The target is a peroxiredoxin from Aquificales: MSKLAFVLSTQVHEKLQLAAMMGSIHATVGGEVLFFVSMNAILAFKKNTELKDRVIPEGEFSKLMLTKNVPNFINIIKQTKMLGDVKVYACSMAMDVLGWHIEDLEEGLFDDVIGLTSFFDMAEDAKIIFV

The starting design is a 68-residue minibinder: NNYSEEEKKALQEIWRARFIAAAREFKEKGSKEALEEIREILKKARAIKGMRRFLVRLHFEFLYILNN

The two are predicted to dock like this:
Amino acid sequence: MSKLAFVLSTQVHEKLQLAAMMGSIHATVGGEVLFFVSMNAILAFKKNTELKDRVIPEGEFSKLMLTKNVPNFINIIKQTKMLGDVKVYACSMAMDVLGWHIEDLEEGLFDDVIGLTSFFDMAEDAKIIFV
Amino acid sequence: NNYSEEEKKALQEIWRARFIAAAREFKEKGSKEALEEIREILKKARAIKGMRRFLVRLHFEFLYILNN
Repeated sequence: MSKLAFVLSTQVHEKLQLAAMMGSIHATVGGEVLFFVSMNAILAFKKNTELKDRVIPEGEFSKLMLTKNVPNFINIIKQTKMLGDVKVYACSMAMDVLGWHIEDLEEGLFDDVIGLTSFFDMAEDAKIIFV
Repeated sequence: NNYSEEEKKALQEIWRARFIAAAREFKEKGSKEALEEIREILKKARAIKGMRRFLVRLHFEFLYILNN
């Protein structure tokens, strides 16, 4: 099964949700999934944050999802990691810009803080999806 | 492996029942044994060609059990 590597750069709710769903399906059927979280996306993964405060609800679909009881992208990724091969990394440059450490991020989700060089090494044979 | 469609259906019925029971136990008790049962069922199903829809169904049932 091929490897998918998602580079998450957006805080837009519906885009994060779709990326999480895509990764979850790939991992569920036996694929390898990497998430590399940087730029505005890192803000969506801060610990102790309610969903409405994690994301930018751009557009009617993003806003509609906030009113529905659906599994959110955080829960989807966490629960998929229990069942399949999913690794989640925070961009070291983005963390340096914010003055954050891994302890500031959602608990039980991130595997490490790494740079782009390390990410590209891990994603060498992966299909890369920029979100 | 080379299972007939009838054999795949029979396996899916058995595995789904075991999976749901294990997922409920895992939600209730956090049992490592229940999680390993879930993982073993997924591993077995992944080894059989034509099980993708079944695997996705199990995954979404896991999500709904854990979130409800």

The site is mostly helical, with target residues M21, S24, I25 and A27 to G30 on one side and N69, P71, N75, I76, Q79, T80 and M82 to G84 on the other. The binder meets it chiefly with helices 2 and 3. All structures and effects described here come from prediction, not measurement. Each step is made on the best design so far and compared with it.

Problem: On binder helix 3, Y64 has no stable target contact, while N68, just beyond, grazes target N69. What does Y64P+N68Q do?

Solution: The modelled interaction gets weaker, and the pair is dropped. Neither new residue holds a contact, and binder N67 loses its hydrogen bond to target Q79. Proline may disturb the end of the helix.

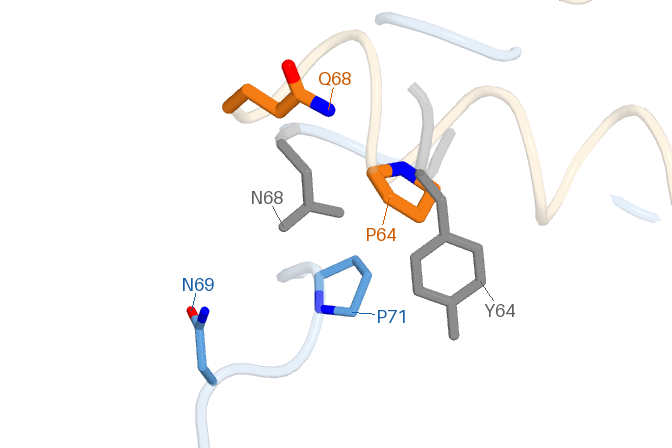
Y64P+N68Q near target N69 and P71, with old side chains gray, new ones orange and target residues blue. Here and below, any dashes link polar atoms that lie close in one sampled model; the text goes by what most predictions agree on, which may be fewer bonds.

Problem: Binder R46, on helix 2, hydrogen-bonds to the backbone of target A27, T28 and L83 and lies against V29 and G30. Binder F62, on helix 3, rests on target Q79, M82 and L83. How does R46N+F62I fare?

Solution: It comes out behind in the prediction. N46 reaches only T28 and V29, and I62 only L83. Both shorter side chains give up contacts, so either could be responsible.

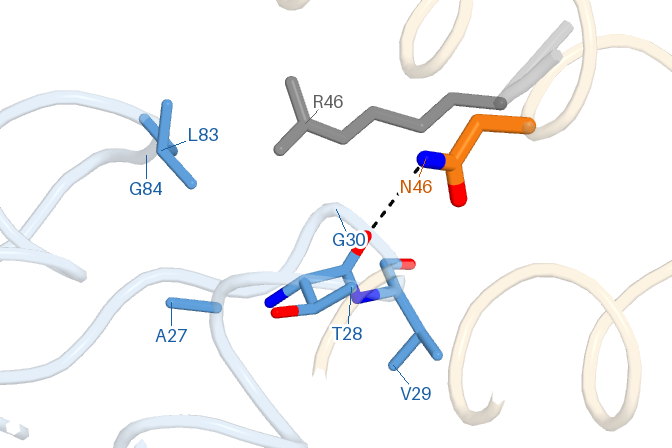
R46N beside target A27 to G30, L83 and G84.

Problem: On binder helix 2, I38 brushes target L83 and L42 sits against it. What follows from I38R+L42W?

Solution: This is computed to be strongly unfavorable, and no reliable binding pose emerges. A charge and a bulky ring may be hard to accommodate beside the nonpolar L83.

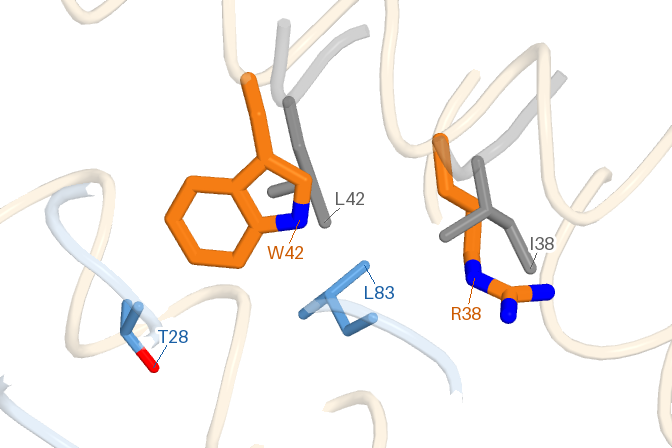
I38R+L42W near target T28 and L83.

Problem: On binder helix 3, R52 leans on target V29, and N67 hydrogen-bonds to target N75 and Q79. What is the effect of R52F+N67Q?

Solution: The variant is expected to be a weaker binder. F52 adds contact with target I25, but Q67 trades its hydrogen bonds for contact with P71. The polar loss plausibly outweighs the added packing.

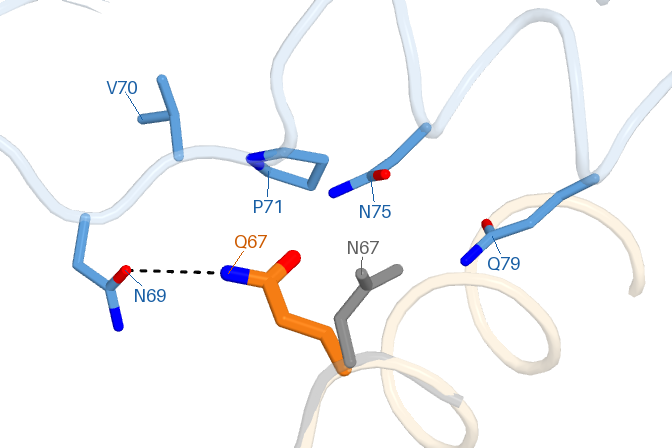
N67Q among target N69, V70, P71, N75 and Q79.

Problem: Binder R46 bonds to the target backbone, and both it and R52 touch target V29. What happens with R46Y+R52Y?

Solution: The prediction puts it far behind, with no trustworthy placement of the binder. Tyrosine probably cannot reproduce arginine's spread of hydrogen bonds at 46, though the substitution at 52 may contribute.

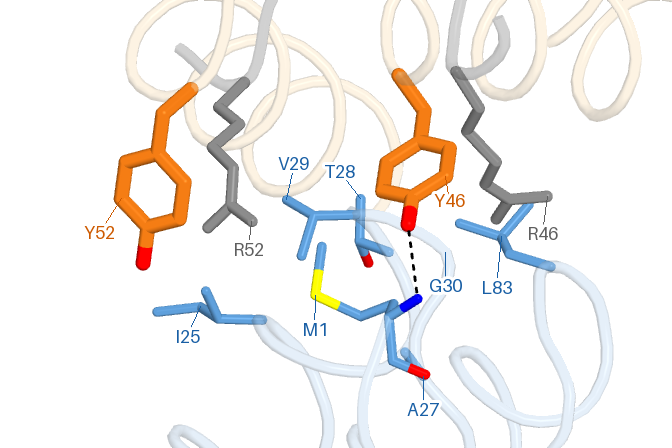
R46Y+R52Y near target M1, I25, A27 to G30 and L83.

Problem: On binder helix 3, R53 makes no lasting target contact and L63 touches target Q79. How does R53K+L63I compare?

Solution: It is predicted to be beneficial and becomes the best design so far. K53 stays off the interface, while I63 keeps Q79 and adds target P71. Nonpolar contact with the proline ring is a plausible reason, although the substitutions are not tested separately.

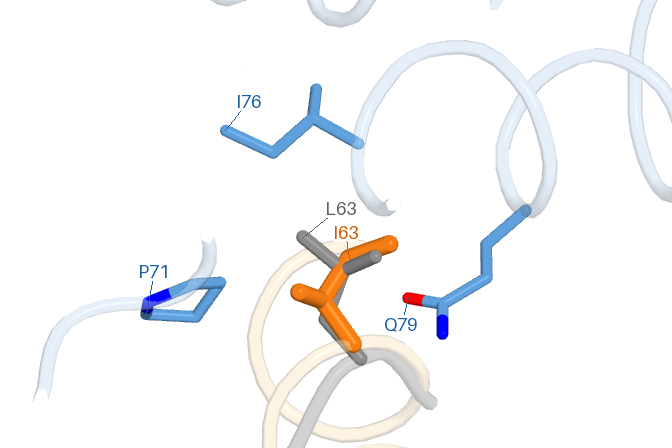
L63I with target P71, I76 and Q79.

Problem: Binder F26, on helix 1, rests on target M82, and L35, on helix 2, skims M82 and L83. What does F26L+L35G change?

Solution: The pair is predicted to be neutral and is not kept. L26 still meets M82, while G35 has no contact, and binder R39 and H59 each lose a hydrogen bond. The contacts do not explain why this costs so little.

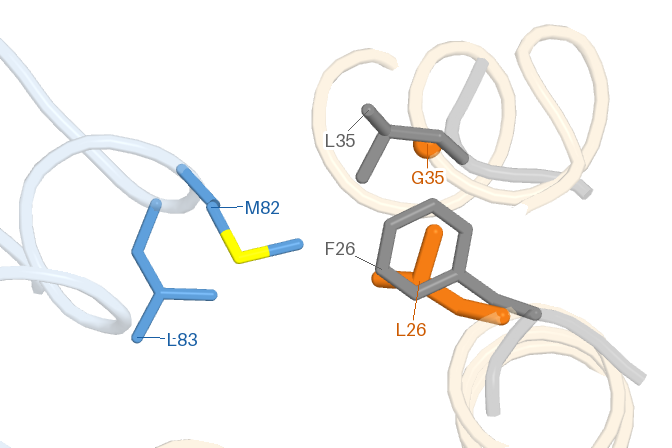
F26L+L35G beside target M82 and L83.

Problem: On binder helix 3, F62 covers target Q79, M82 and L83, and L66 touches Q79. What comes of F62Y+L66M?

Solution: The modelled interaction gets stronger, and both substitutions join the best design so far. Y62 lets go of M82 but keeps Q79 and L83 and adds a hydrogen bond to the Q79 backbone. M66 stays on Q79. The new hydroxyl may supply a polar anchor without sacrificing the ring.

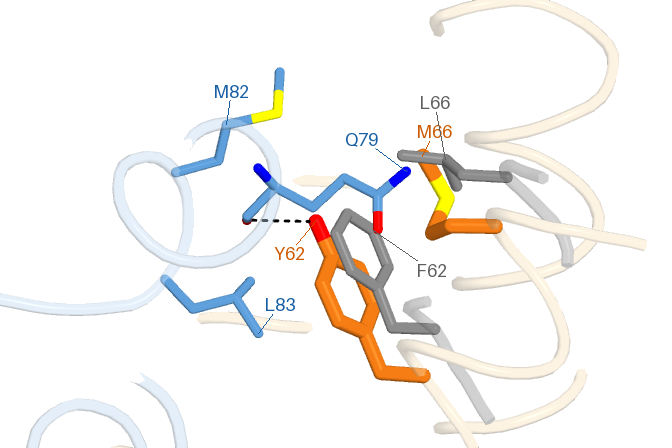
F62Y+L66M against target Q79, M82 and L83.

Problem: Binder E33, on helix 2, has no regular target partner, and Y62 bonds to the backbone of target Q79. Where does E33D+Y62F land?

Solution: It lands behind in the prediction. F62 regains target M82 but cannot make the hydrogen bond. Since D33 also stays clear of the target, the missing hydroxyl is the likelier cause.

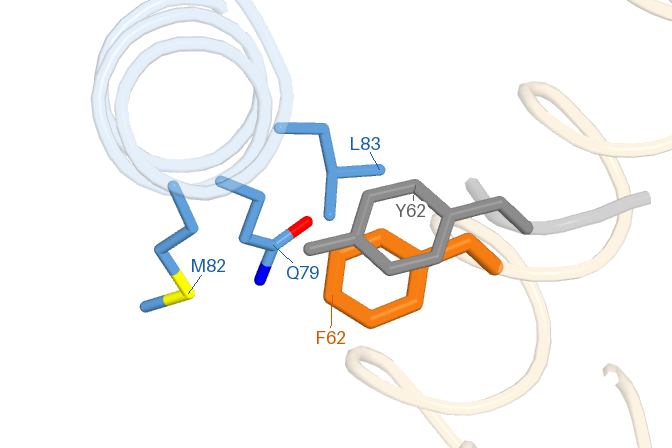
Y62F with target Q79, M82 and L83.

Problem: Binder R46 links the backbone of target A27, T28 and L83, while F60, on helix 3, now touches target I25. What is expected of R46H+F60H?

Solution: A much weaker binder is expected. H46 bonds only to the V29 backbone and touches G30, and H60 loses I25. Histidine seems too short to bridge the site as arginine does, and the lost packing at 60 may add to the cost.

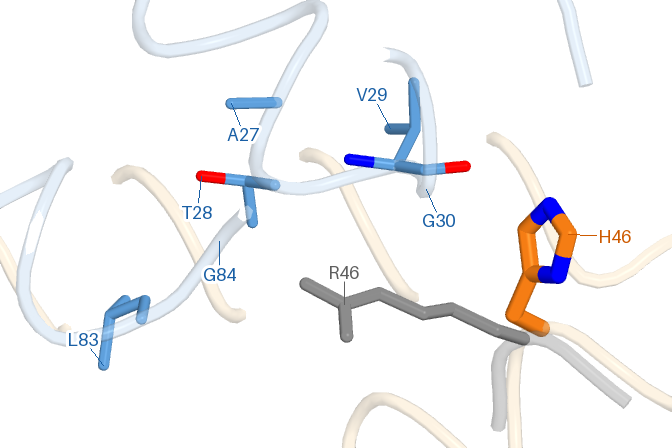
R46H beside target A27 to G30, L83 and G84.

Problem: Binder Y62 and M66 both lie against target Q79, with Y62 also bonding to its backbone. How does Y62F+M66Q do?

Solution: It is computed to be unfavorable. Both new residues touch Q79, but the backbone bond disappears. Y62F has now fallen behind with two different partners, which strengthens the case for the hydroxyl.

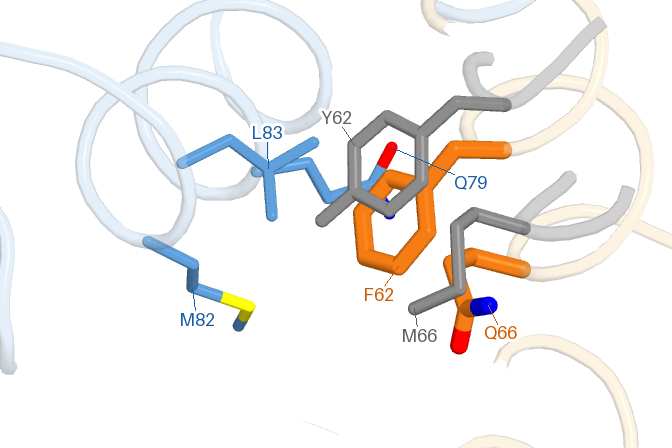
Y62F+M66Q near target Q79, M82 and L83.

Problem: Binder H59, on helix 3, hydrogen-bonds to target S24 and T28 and lies against both and I25. Binder Y62 holds target Q79 and L83. What does H59T+Y62L bring?

Solution: The modelled interaction gets much weaker. T59 still meets S24 and bonds to T28 but loses I25, while L62 keeps only L83. Binder N67 also loses its bond to Q79. The smaller side chains probably leave both patches underfilled.

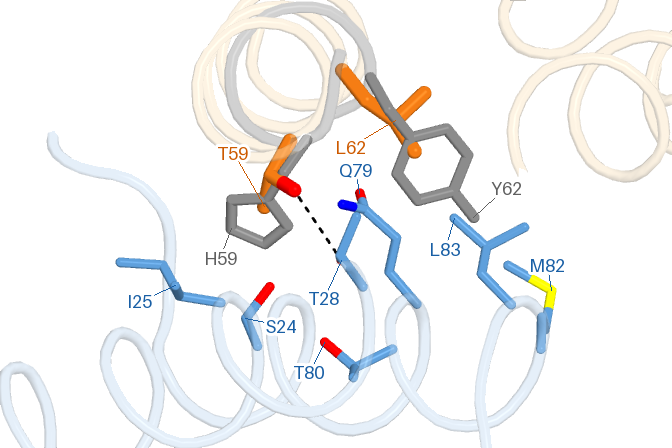
H59T+Y62L with target S24, I25, T28, Q79 and L83.

Problem: Binder H59 spans target S24, I25 and T28, and I63 rests on target P71. What results from H59S+I63L?

Solution: The pair is predicted to be deleterious. S59 bonds to T28 but leaves S24 and I25, and L63 moves from P71 to M21 and I76. Reduced coverage at 59, the departure from P71, or both could account for it.

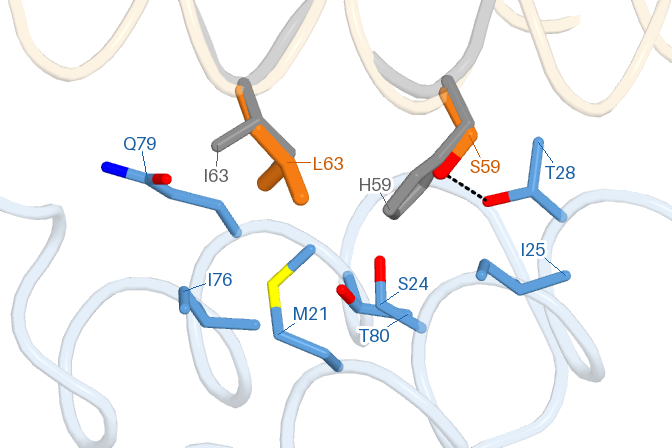
H59S+I63L among target M21, S24, I25, T28 and I76.

Problem: Binder F60 touches target I25, and I63 touches target P71. How does F60W+I63Y turn out?

Solution: It comes out far behind in the prediction. W60 keeps I25, while Y63 leaves P71 for S24, I76, Q79 and T80, hydrogen-bonding to T80. These richer contacts do not explain the drop, though the large rings may strain the fit.

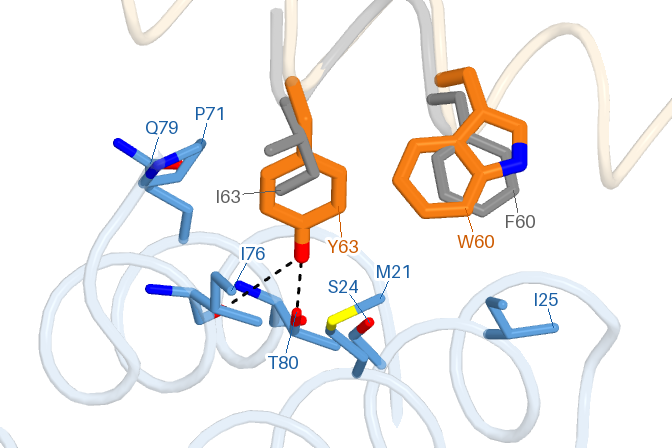
F60W+I63Y near target S24, I25, P71, I76, Q79 and T80.

Problem: Binder R39, on helix 2, bonds to the backbone of target M82, and H59 bonds to target S24 and T28. What about R39M+H59K?

Solution: This is computed to be highly unfavorable. M39 touches L83 but forfeits the backbone bond. K59 bonds to S24 and touches T28 but loses I25, and binder Y62 loses its bond to Q79. Lost anchors and a charge near I25 could both matter.

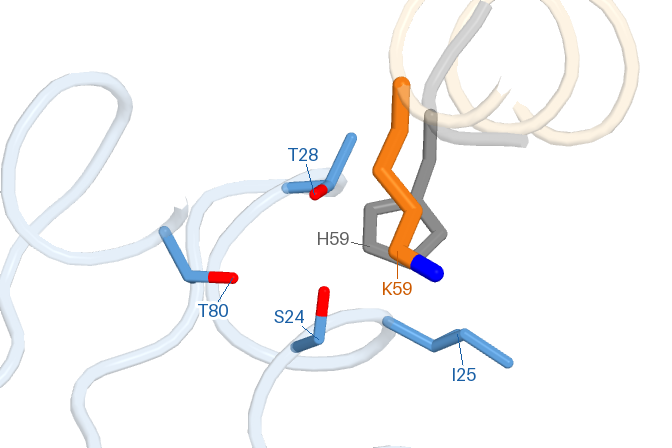
H59K with target S24, I25, T28 and T80.

Problem: Binder F26 lies on target M82, and L42 on target L83. What is the effect of F26T+L42M?

Solution: The variant is expected to be a far weaker binder. T26 leaves the target, M42 only grazes T28, and binder Y62 again loses its backbone bond. Uncovering the nonpolar M82 and L83 is a likely cause.

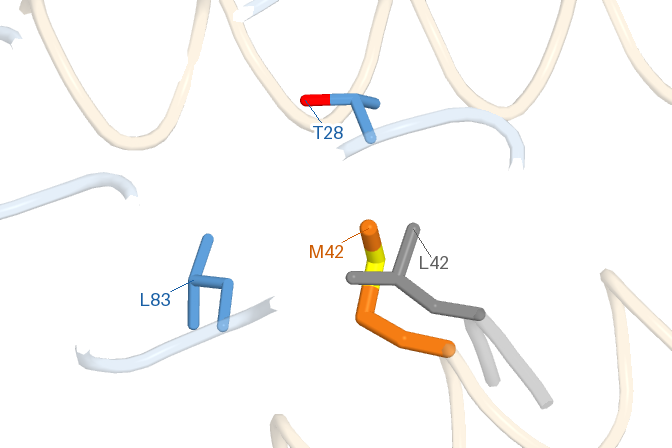
L42M near target T28 and L83.

Problem: Binder I38 lightly touches target L83, while H59 bonds to target S24 and T28 and contacts I25. How does I38L+H59L fare?

Solution: It comes out ahead in the prediction and becomes the best design so far. L38 settles onto L83, and L59 covers S24, I25 and T28 without hydrogen bonds. Binder F60 shifts to target M21, and N67 bonds to N75. Unlike threonine, serine and lysine, leucine at 59 retains I25, suggesting that coverage matters more than polarity there, though L38 may share the credit.

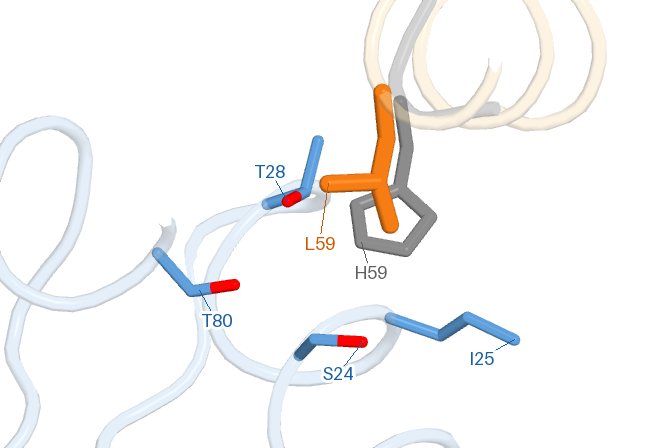
H59L against target S24, I25, T28 and T80.

The overall best design carries I38L+R53K+H59L+F62Y+I63 in place of L63, along with L66M. Its interface is confidently modelled, and it is expected to be a much stronger binder than the start.

Final sequence: NNYSEEEKKALQEIWRARFIAAAREFKEKGSKEALEELREILKKARAIKGMRKFLVRLLFEYIYIMNN

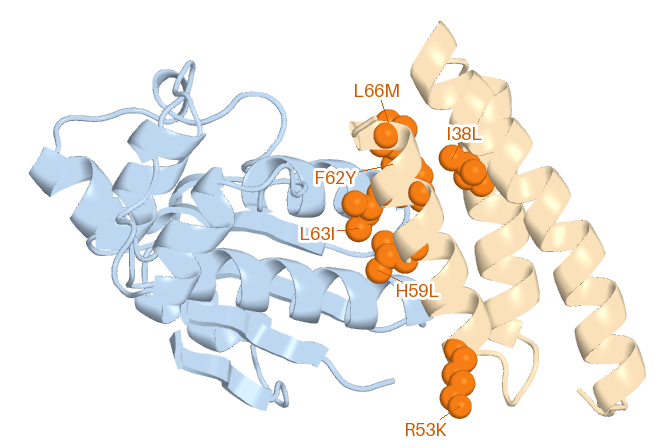
The final complex, with the target pale blue, the binder pale orange and side chains that differ from the start as orange spheres.

Because substitutions come in pairs, preferences at single positions remain inferences. The predictions favor hydrogen bonds to the target backbone: binder R46 reaching A27, T28 and L83, R39 reaching M82, and Y62 reaching Q79. At the end of helix 3, they favor N67 bonding to target N75 and Q79.

Around these anchors, they favor nonpolar side chains of fitting size: binder L38 and L42 on target L83, phenylalanine or leucine at 26 on M82, L59 across S24, I25 and T28, F60 on M21, I63 on P71 and M66 on Q79.

They disfavor variants that replace R46, remove the hydroxyl at 62, put small polar or charged residues at 59, add bulk around 38, 42, 60 and 63, or place proline in helix 3.